Interviewer: The target is an ABM domain-containing protein from a Gammaproteobacteria bacterium.

Target sequence: MSEKVIEMATIKLLPGKTEQDLLQASEKFQQDFVNGLKGFISRELVHVKDNEYADIVHWQSMEDAKAVLTQEMSSDACMGFFSLMEMDKENPEAGVTHFKSLALYEAGHS

Starting nanobody, numbered sequentially: DVQLQASGGGSVQAGGSLRLSCVASQNIDDFHPMGWYRQVPGSQRERVALIFLSLIQYAGSVEGRFTISRDNAKNSIYLQMNNLKPEDSAVYYCRAFDGGIYWGQGTQVTVSS

This is the structural model for those sequences.
Amino acid sequence: MSEKVIEMATIKLLPGKTEQDLLQASEKFQQDFVNGLKGFISRELVHVKDNEYADIVHWQSMEDAKAVLTQEMSSDACMGFFSLMEMDKENPEAGVTHFKSLALYEAGHS
Amino acid sequence: DVQLQASGGGSVQAGGSLRLSCVASQNIDDFHPMGWYRQVPGSQRERVALIFLSLIQYAGSVEGRFTISRDNAKNSIYLQMNNLKPEDSAVYYCRAFDGGIYWGQGTQVTVSS
């Protein structure tokens, strides 16, 4: 039985890169890569502070979230997006955390 | 924008070696995915090698024979091509990512029997 998963990927922009650069690459990343991924539910790119951001992604399962890792280096859009940010050379997944979703509460509709 | 200059192509007999170089116009480092691609007339460019952080990947047809390397101090990547075969003949291009995609001009590699 698959449980829904929330992924949080921290982003620290490289020197000289701007929020506009990130948004442009994020759009290509969404269009050319993320939209085609099995189990993708939703994605929100957020500003934390200064040059720090986070990418918050909802997945149908942990399996779907983990399967993305093997596909990223085949995608020009992924590599373009990743080239804007600092990453740990020895552990590029260090900034990524996965959470099991236990409950989702949404506002009522009119 | 990143400008890339590839060099080191030439003609060689099968079994020989060549070393390609690609120099970037601005500082590049481990955060910039870079790679070598090749193209035979009538085909699309194919990725030969990729280097990004600690990750190195090769096309199956060149694994064990080609080695990609990076020298960040010289803003350069290299492709050491050993035990060359006629099917390795192509125009070779380097590519870098810096938000967008940037290509170097091609350098011809010709391997004769």

Designer: Every structure and binding outcome here is a computed prediction, with no affinity measurement behind it.

Interviewer: The first candidate makes the swaps F97E and D98E in the binder's CDR3. What happens?

Designer: Predicted binding is much weaker, so the starting design remains the baseline. There, F97 lies against the target's helical residues D76, M79 and G80, while D98 forms a salt bridge with the target's K17. The candidate has no reliable pose. Putting a negative charge near D76 in place of a hydrophobic ring is a plausible cause, but the swaps come together.

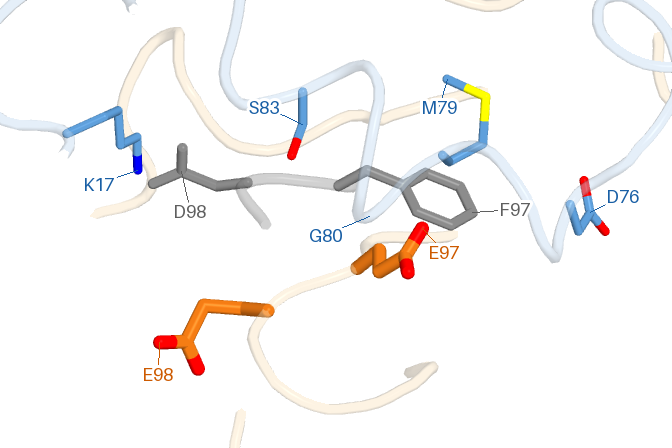
F97E and D98E near target residues K17, D76, M79 and G80, with old side chains in gray, new ones in orange and the target in blue. The close-ups each come from a single predicted structure, whose polar contacts are dashed; the discussion ignores those that don't recur across predictions.

Interviewer: What about S54N, in CDR2?

Designer: It is predicted to bind more tightly and becomes the baseline. Serine hydrogen-bonds to the backbone of K89, in a target loop. Asparagine keeps that bond and also rests against K89, so its larger polar side chain may fit the loop more closely.

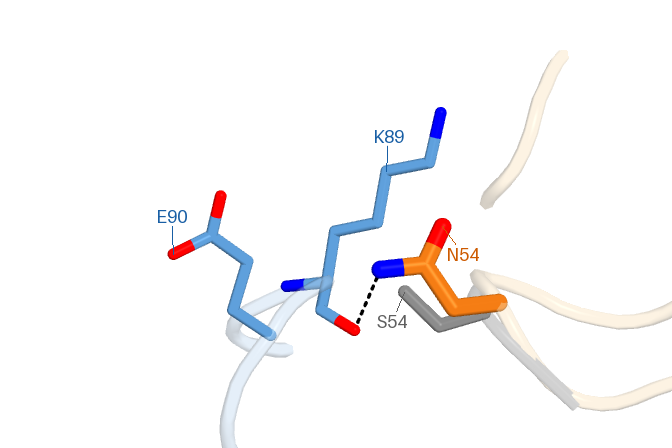
S54N beside the target's K89 and E90.

Interviewer: And F97M?

Designer: Predicted affinity is far lower, and the swap is dropped. Methionine still meets the target's D76 and M79 but loses G80. Glycine leaves an open spot on a helix, which a flat ring probably covers better than a slim, flexible chain.

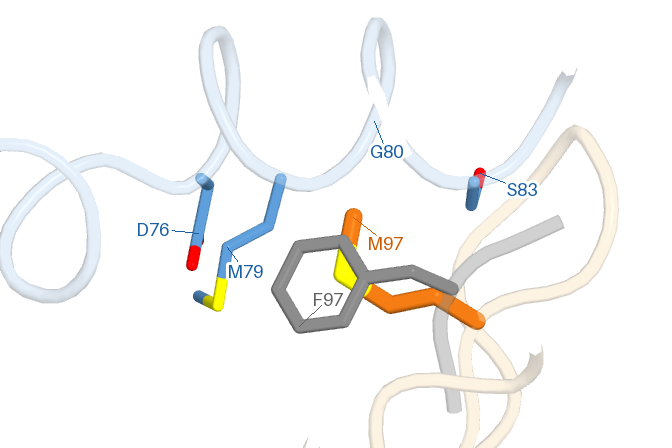
F97M with target residues D76, M79, G80 and S83.

Interviewer: How does F97L fare?

Designer: It is predicted to bind far more weakly, so F97 stays. No trustworthy pose emerges to compare with the ring's contacts on the target helix. Leucine, like methionine, is hydrophobic, which suggests that this property alone is insufficient here.

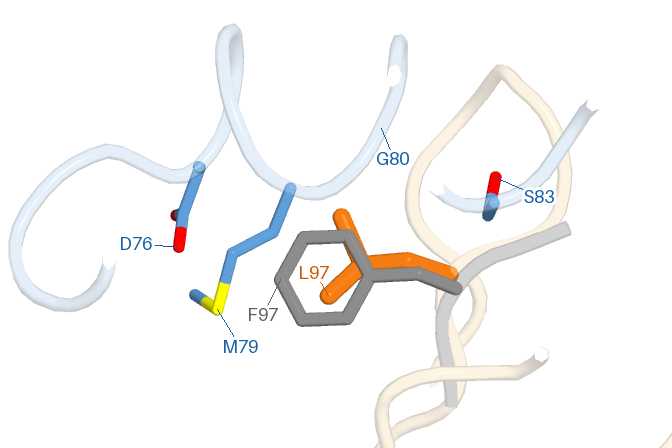
F97L with the target's D76, M79, G80 and S83.

Interviewer: What does L55I do in CDR2?

Designer: That swap is predicted to be helpful, and it joins S54N in the baseline. Both side chains touch the target's M73, but the binder's neighboring N54 now gains a hydrogen bond to the target's E90. Isoleucine branches closer to the backbone and may subtly reposition the loop.

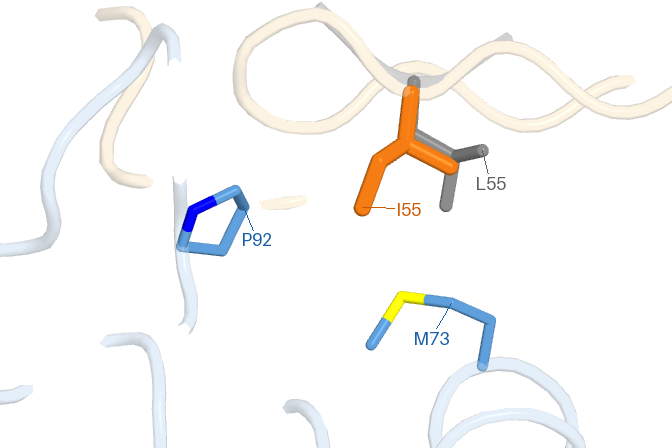
L55I near target residues M73 and P92.

Interviewer: Suppose I28V in CDR1 is combined with F52Y in CDR2.

Designer: Predicted binding is stronger, and both are carried forward. Neither residue at binder position 28 makes a lasting target contact. At 52, tyrosine keeps the ring against the target's M73 and F82 but gives up M87. These contacts don't explain the gain, and neither swap can be credited separately.

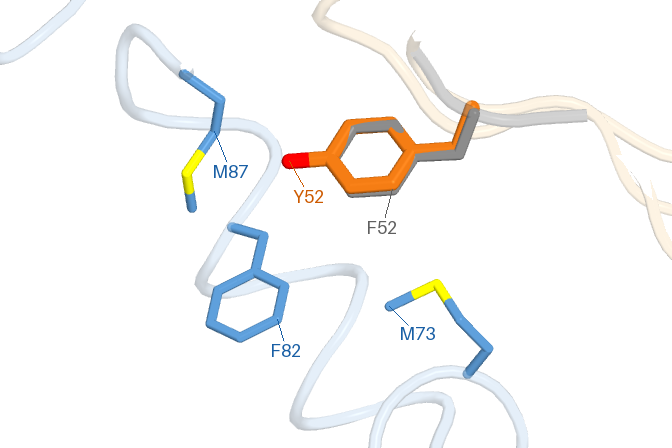
F52Y among the target's M73, F82 and M87.

Interviewer: Next is D30Y in CDR1, together with Y52R.

Designer: The pair is predicted to be very harmful, and the baseline holds. Y30 still touches the target's K89 but cannot make aspartate's salt bridge. R52 keeps the target's F82 and loses M73, which the binder's Q57 now contacts, while the binder's L53 lets go of K89. Either the lost charge pair or the new charge on a hydrophobic patch could be responsible.

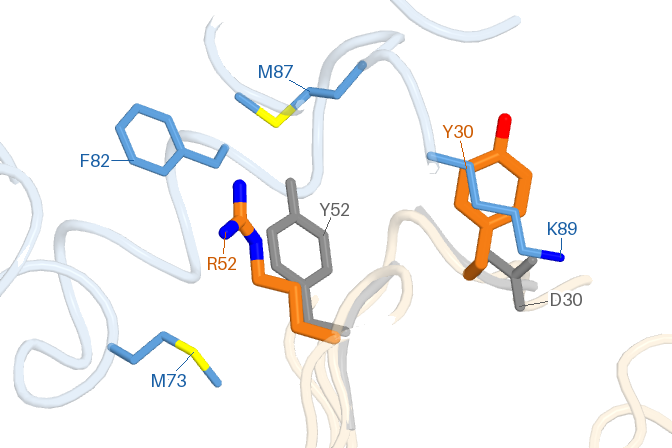
Y52R and D30Y with target residues M73, F82, M87 and K89.

Interviewer: What comes of D30V with F97M?

Designer: Predicted affinity is lower, so neither is kept. Valine only grazes the target's K89, with no salt bridge, and M97 again misses the target's G80. F97M alone gives a larger predicted drop, but against an earlier baseline, so the comparison doesn't reveal valine's own effect.

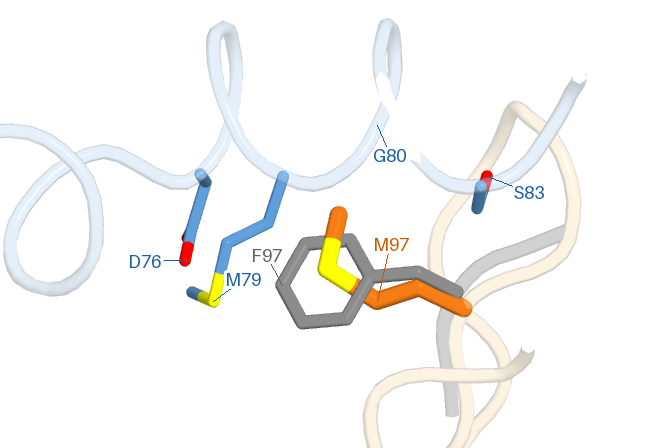
F97M shown with D76, M79, G80 and S83 of the target.

Interviewer: How about L50G, in CDR2?

Designer: This candidate is predicted to bind much more weakly and is set aside. Leucine sits against the target's M73 and M79, a good hydrophobic match, whereas glycine has no side chain to reach them. The binder's Y52 picks up M79, apparently without making up the loss.

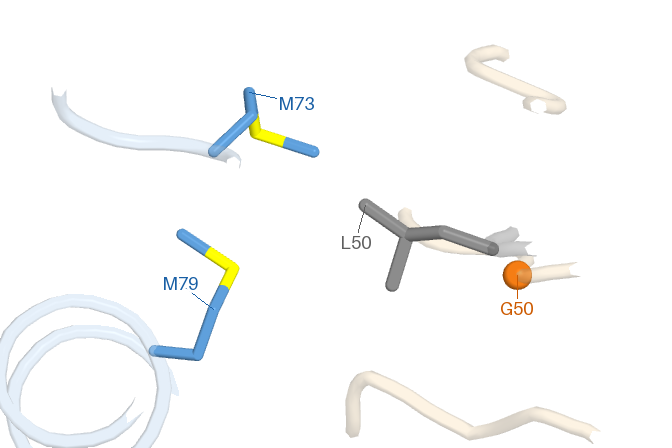
L50G beside the target's M73 and M79.

Interviewer: Back in CDR3, what does G99S bring?

Designer: Much weaker predicted binding, so glycine stays. The backbone of G99 hydrogen-bonds to the target's S83. Serine loses that bond and touches the target's D21 instead, and the binder's N54 also loses its bond to E90. Even a small side chain may keep this backbone from approaching the helix properly.

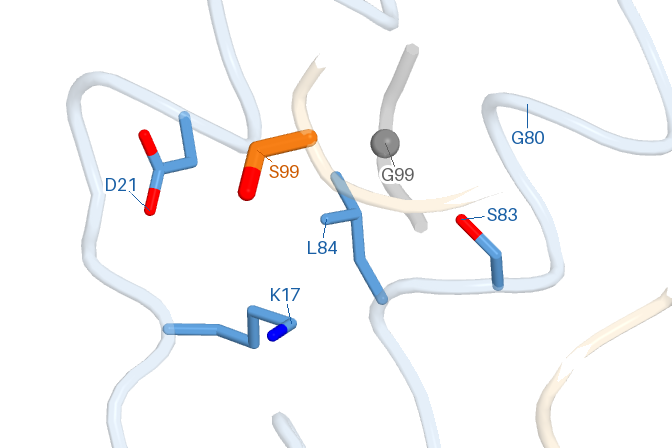
G99S near target residues K17, D21, S83 and L84.

Interviewer: And F31Y, in CDR1?

Designer: It is predicted to be harmless, with affinity about unchanged, and the baseline keeps F31. Either ring nestles against the target's loop residues L14, E86 and M87. The added hydroxyl seems to find room without gaining a partner.

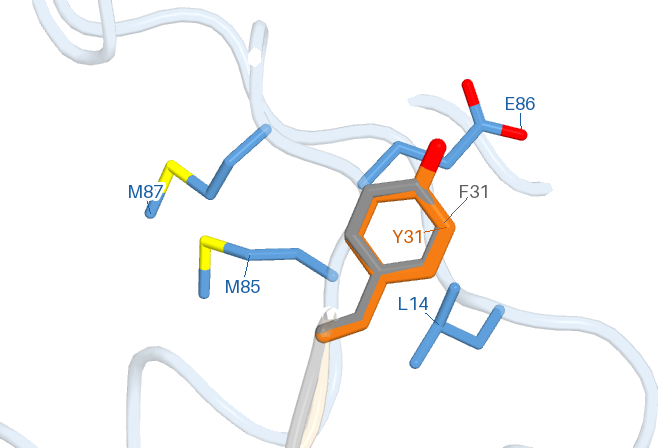
F31Y with the target's L14, M85, E86 and M87.

Interviewer: One position along, what about H32Y?

Designer: Predicted binding is weaker, and histidine is retained. H32 only brushes the target's L14 and S83, while tyrosine presses against L14 and K17. The added contact doesn't account for the decline. Perhaps the larger ring crowds K17, the salt-bridge partner of the binder's D98, although that bridge survives.

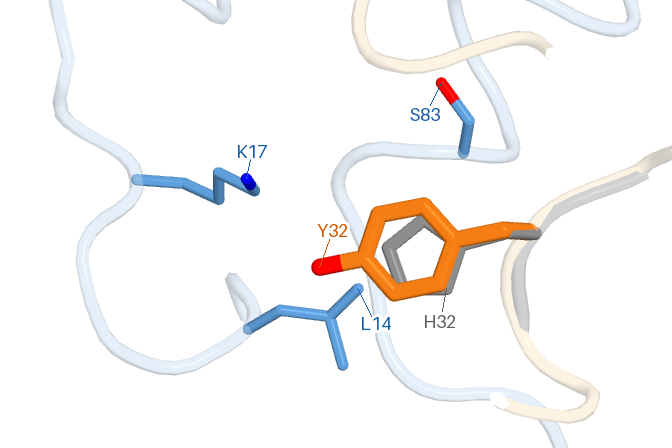
H32Y near target residues L14, K17 and S83.

Interviewer: What is the result for G99M?

Designer: Predicted affinity falls sharply, leaving the baseline as it is. Methionine reaches the target's D21, Q24 and L84, but the backbone bond to S83 disappears, as with serine. Around the target's D76, the binder's Y37 gains a hydrogen bond and R47 a salt bridge, while I101 loses contact. The binder's Y52 also meets M79. This looks like an interface shifting to accommodate a side chain, with new contacts that fail to compensate.

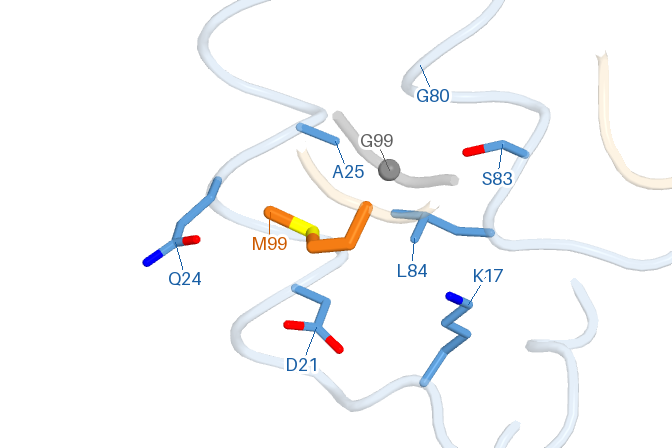
G99M with the target's D21, Q24, S83 and L84.

Interviewer: How does L50P turn out?

Designer: It is predicted to be strongly harmful, so L50 remains. Like glycine, proline fails to keep hold of the target's M73 and M79. The binder's Y52 now touches M79 and its Q57 touches M73, but framework residue R47 loses its hydrogen bond to the M73 backbone. Leucine's reach probably matters, and proline may also distort the backbone.

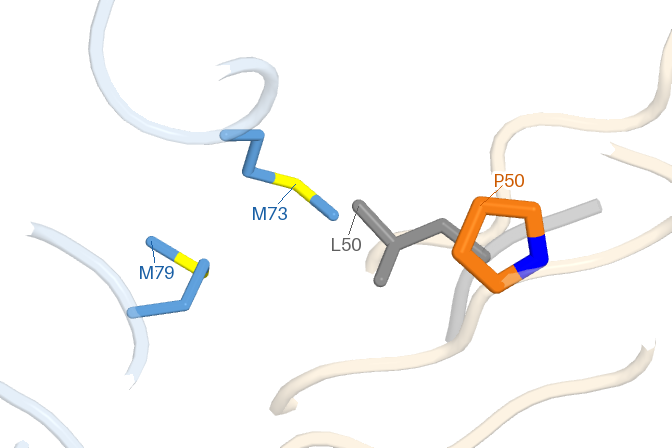
L50P beside target residues M73 and M79.

Interviewer: And F97P?

Designer: Binding is predicted to be far weaker, and the swap is discarded. The complex can't be modelled with confidence. Proline's small ring folds back onto its own backbone, so it is unlikely to cover the target's D76, M79 and G80 as phenylalanine does.

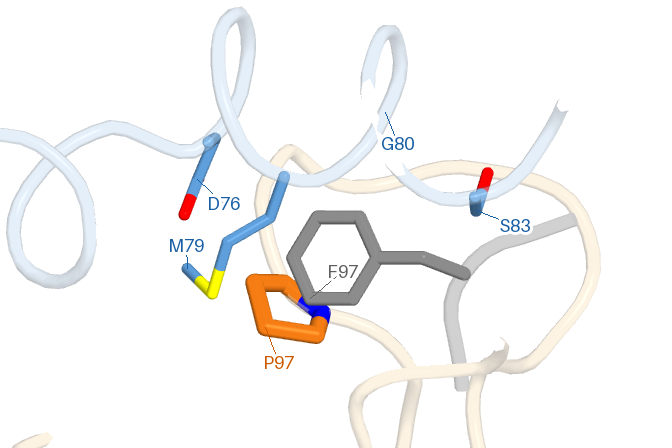
F97P laid onto the earlier design's pose, with the target's D76, M79, G80 and S83.

Interviewer: What follows from N54Q?

Designer: Predicted affinity is essentially level, and the baseline keeps asparagine. Glutamine trades the hydrogen bonds to the target's K89 backbone and E90 for packing against those residues, and the binder's F31 gains contact with K89. The extra packing may offset the lost bonds.

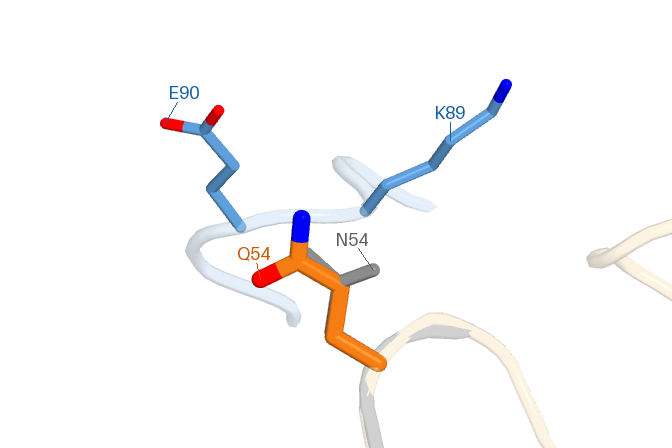
N54Q next to the target's K89 and E90.

Interviewer: Now take L50Y with F97Y.

Designer: Together they are predicted to bind much more weakly, and neither is adopted. Y97 preserves the contacts with the target's D76, M79 and G80 and adds a hydrogen bond to D76. Y50, however, scarcely meets the target's methionines, and the binder's Y52 trades F82 for M79. Given the other swaps at 50, I suspect the loss of leucine, but tyrosine at 97 is never tried alone.

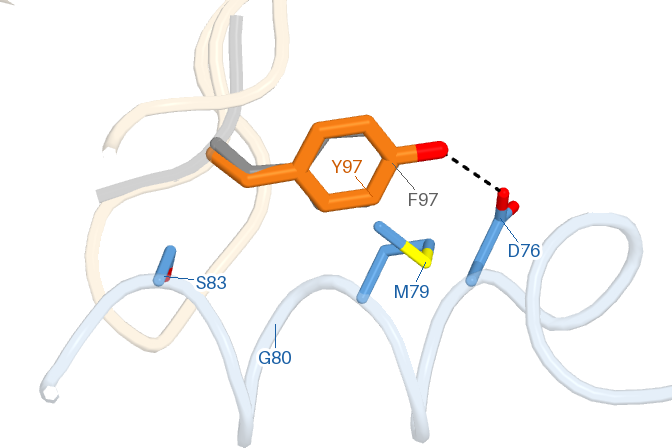
F97Y with target residues D76, M79, G80 and S83.

Interviewer: What does F31L do?

Designer: It lowers predicted affinity greatly, so phenylalanine stays. Leucine holds on to the target's L14 and M87 but no longer reaches E86. Since tyrosine is tolerated, a broad aromatic ring seems to be what spans this surface.

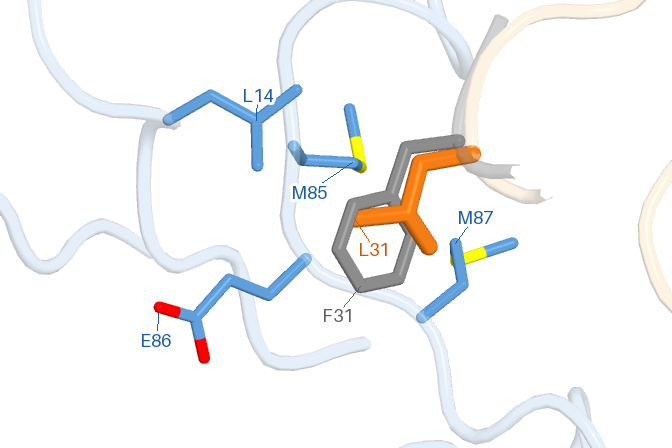
F31L among the target's L14, M85, E86 and M87.

Interviewer: And P33I in CDR1, paired with D98S?

Designer: Predicted binding is much weaker, and the baseline stands. Isoleucine touches the target's M79 and S83, just as proline does. S98 replaces the K17 salt bridge with a hydrogen bond, and its backbone bonds to the target's K17 and S83. In CDR2, Y52 loses the target's F82, and N54 loses both its bond and its packing with K89. The missing charge or a less rigid CDR1 could be the cause.

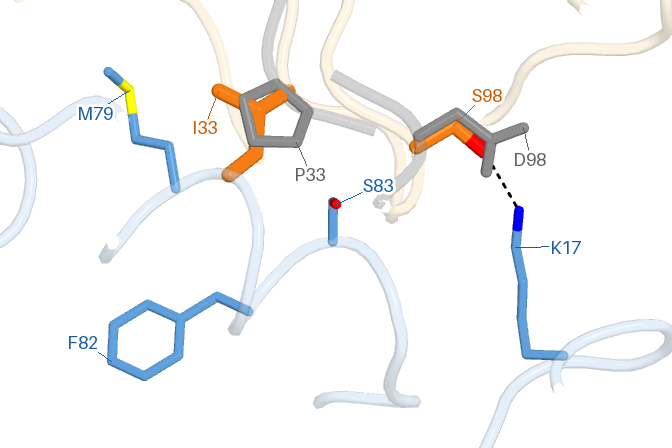
P33I and D98S with target residues K17, M79, F82 and S83.

Interviewer: Which design comes out best overall?

Designer: The one carrying I28V, F52Y, S54N and L55I. It is predicted to bind much more tightly than the start, with a confidently modelled interface.

Its sequence is: DVQLQASGGGSVQAGGSLRLSCVASQNVDDFHPMGWYRQVPGSQRERVALIYLNIIQYAGSVEGRFTISRDNAKNSIYLQMNNLKPEDSAVYYCRAFDGGIYWGQGTQVTVSS

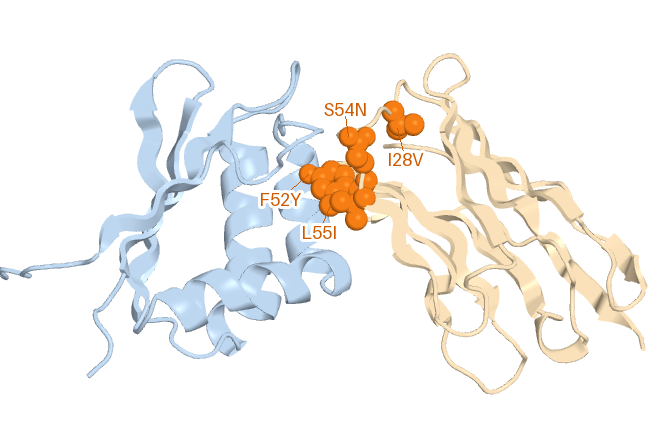
The whole final complex, with the target in pale blue, the binder in pale orange and the side chains that differ from the start as orange spheres.

Interviewer: So what does this target want from a binder?

Designer: The predictions favor close hydrophobic cover of its helical patch, from the binder's F97 over D76, M79 and G80, L50 against M73 and M79, and an aromatic ring at 52 against M73 and F82. On the target's loops, they favor phenylalanine or tyrosine at binder position 31 and asparagine or glutamine at 54, with isoleucine at 55. Glycine at 99 preserves the backbone bond to the target's S83.

The best design also keeps salt bridges from its D30, R95 and D98 to the target's K89, D76 and K17, along with contacts from its P33, R47, L53 and I101, though no swap isolates their value. The predictions argue against non-aromatic residues at 31 or 97, shrinking L50, tyrosine at 32 and adding a side chain at 99. Extra contacts offer little predicted benefit when they displace the existing fit.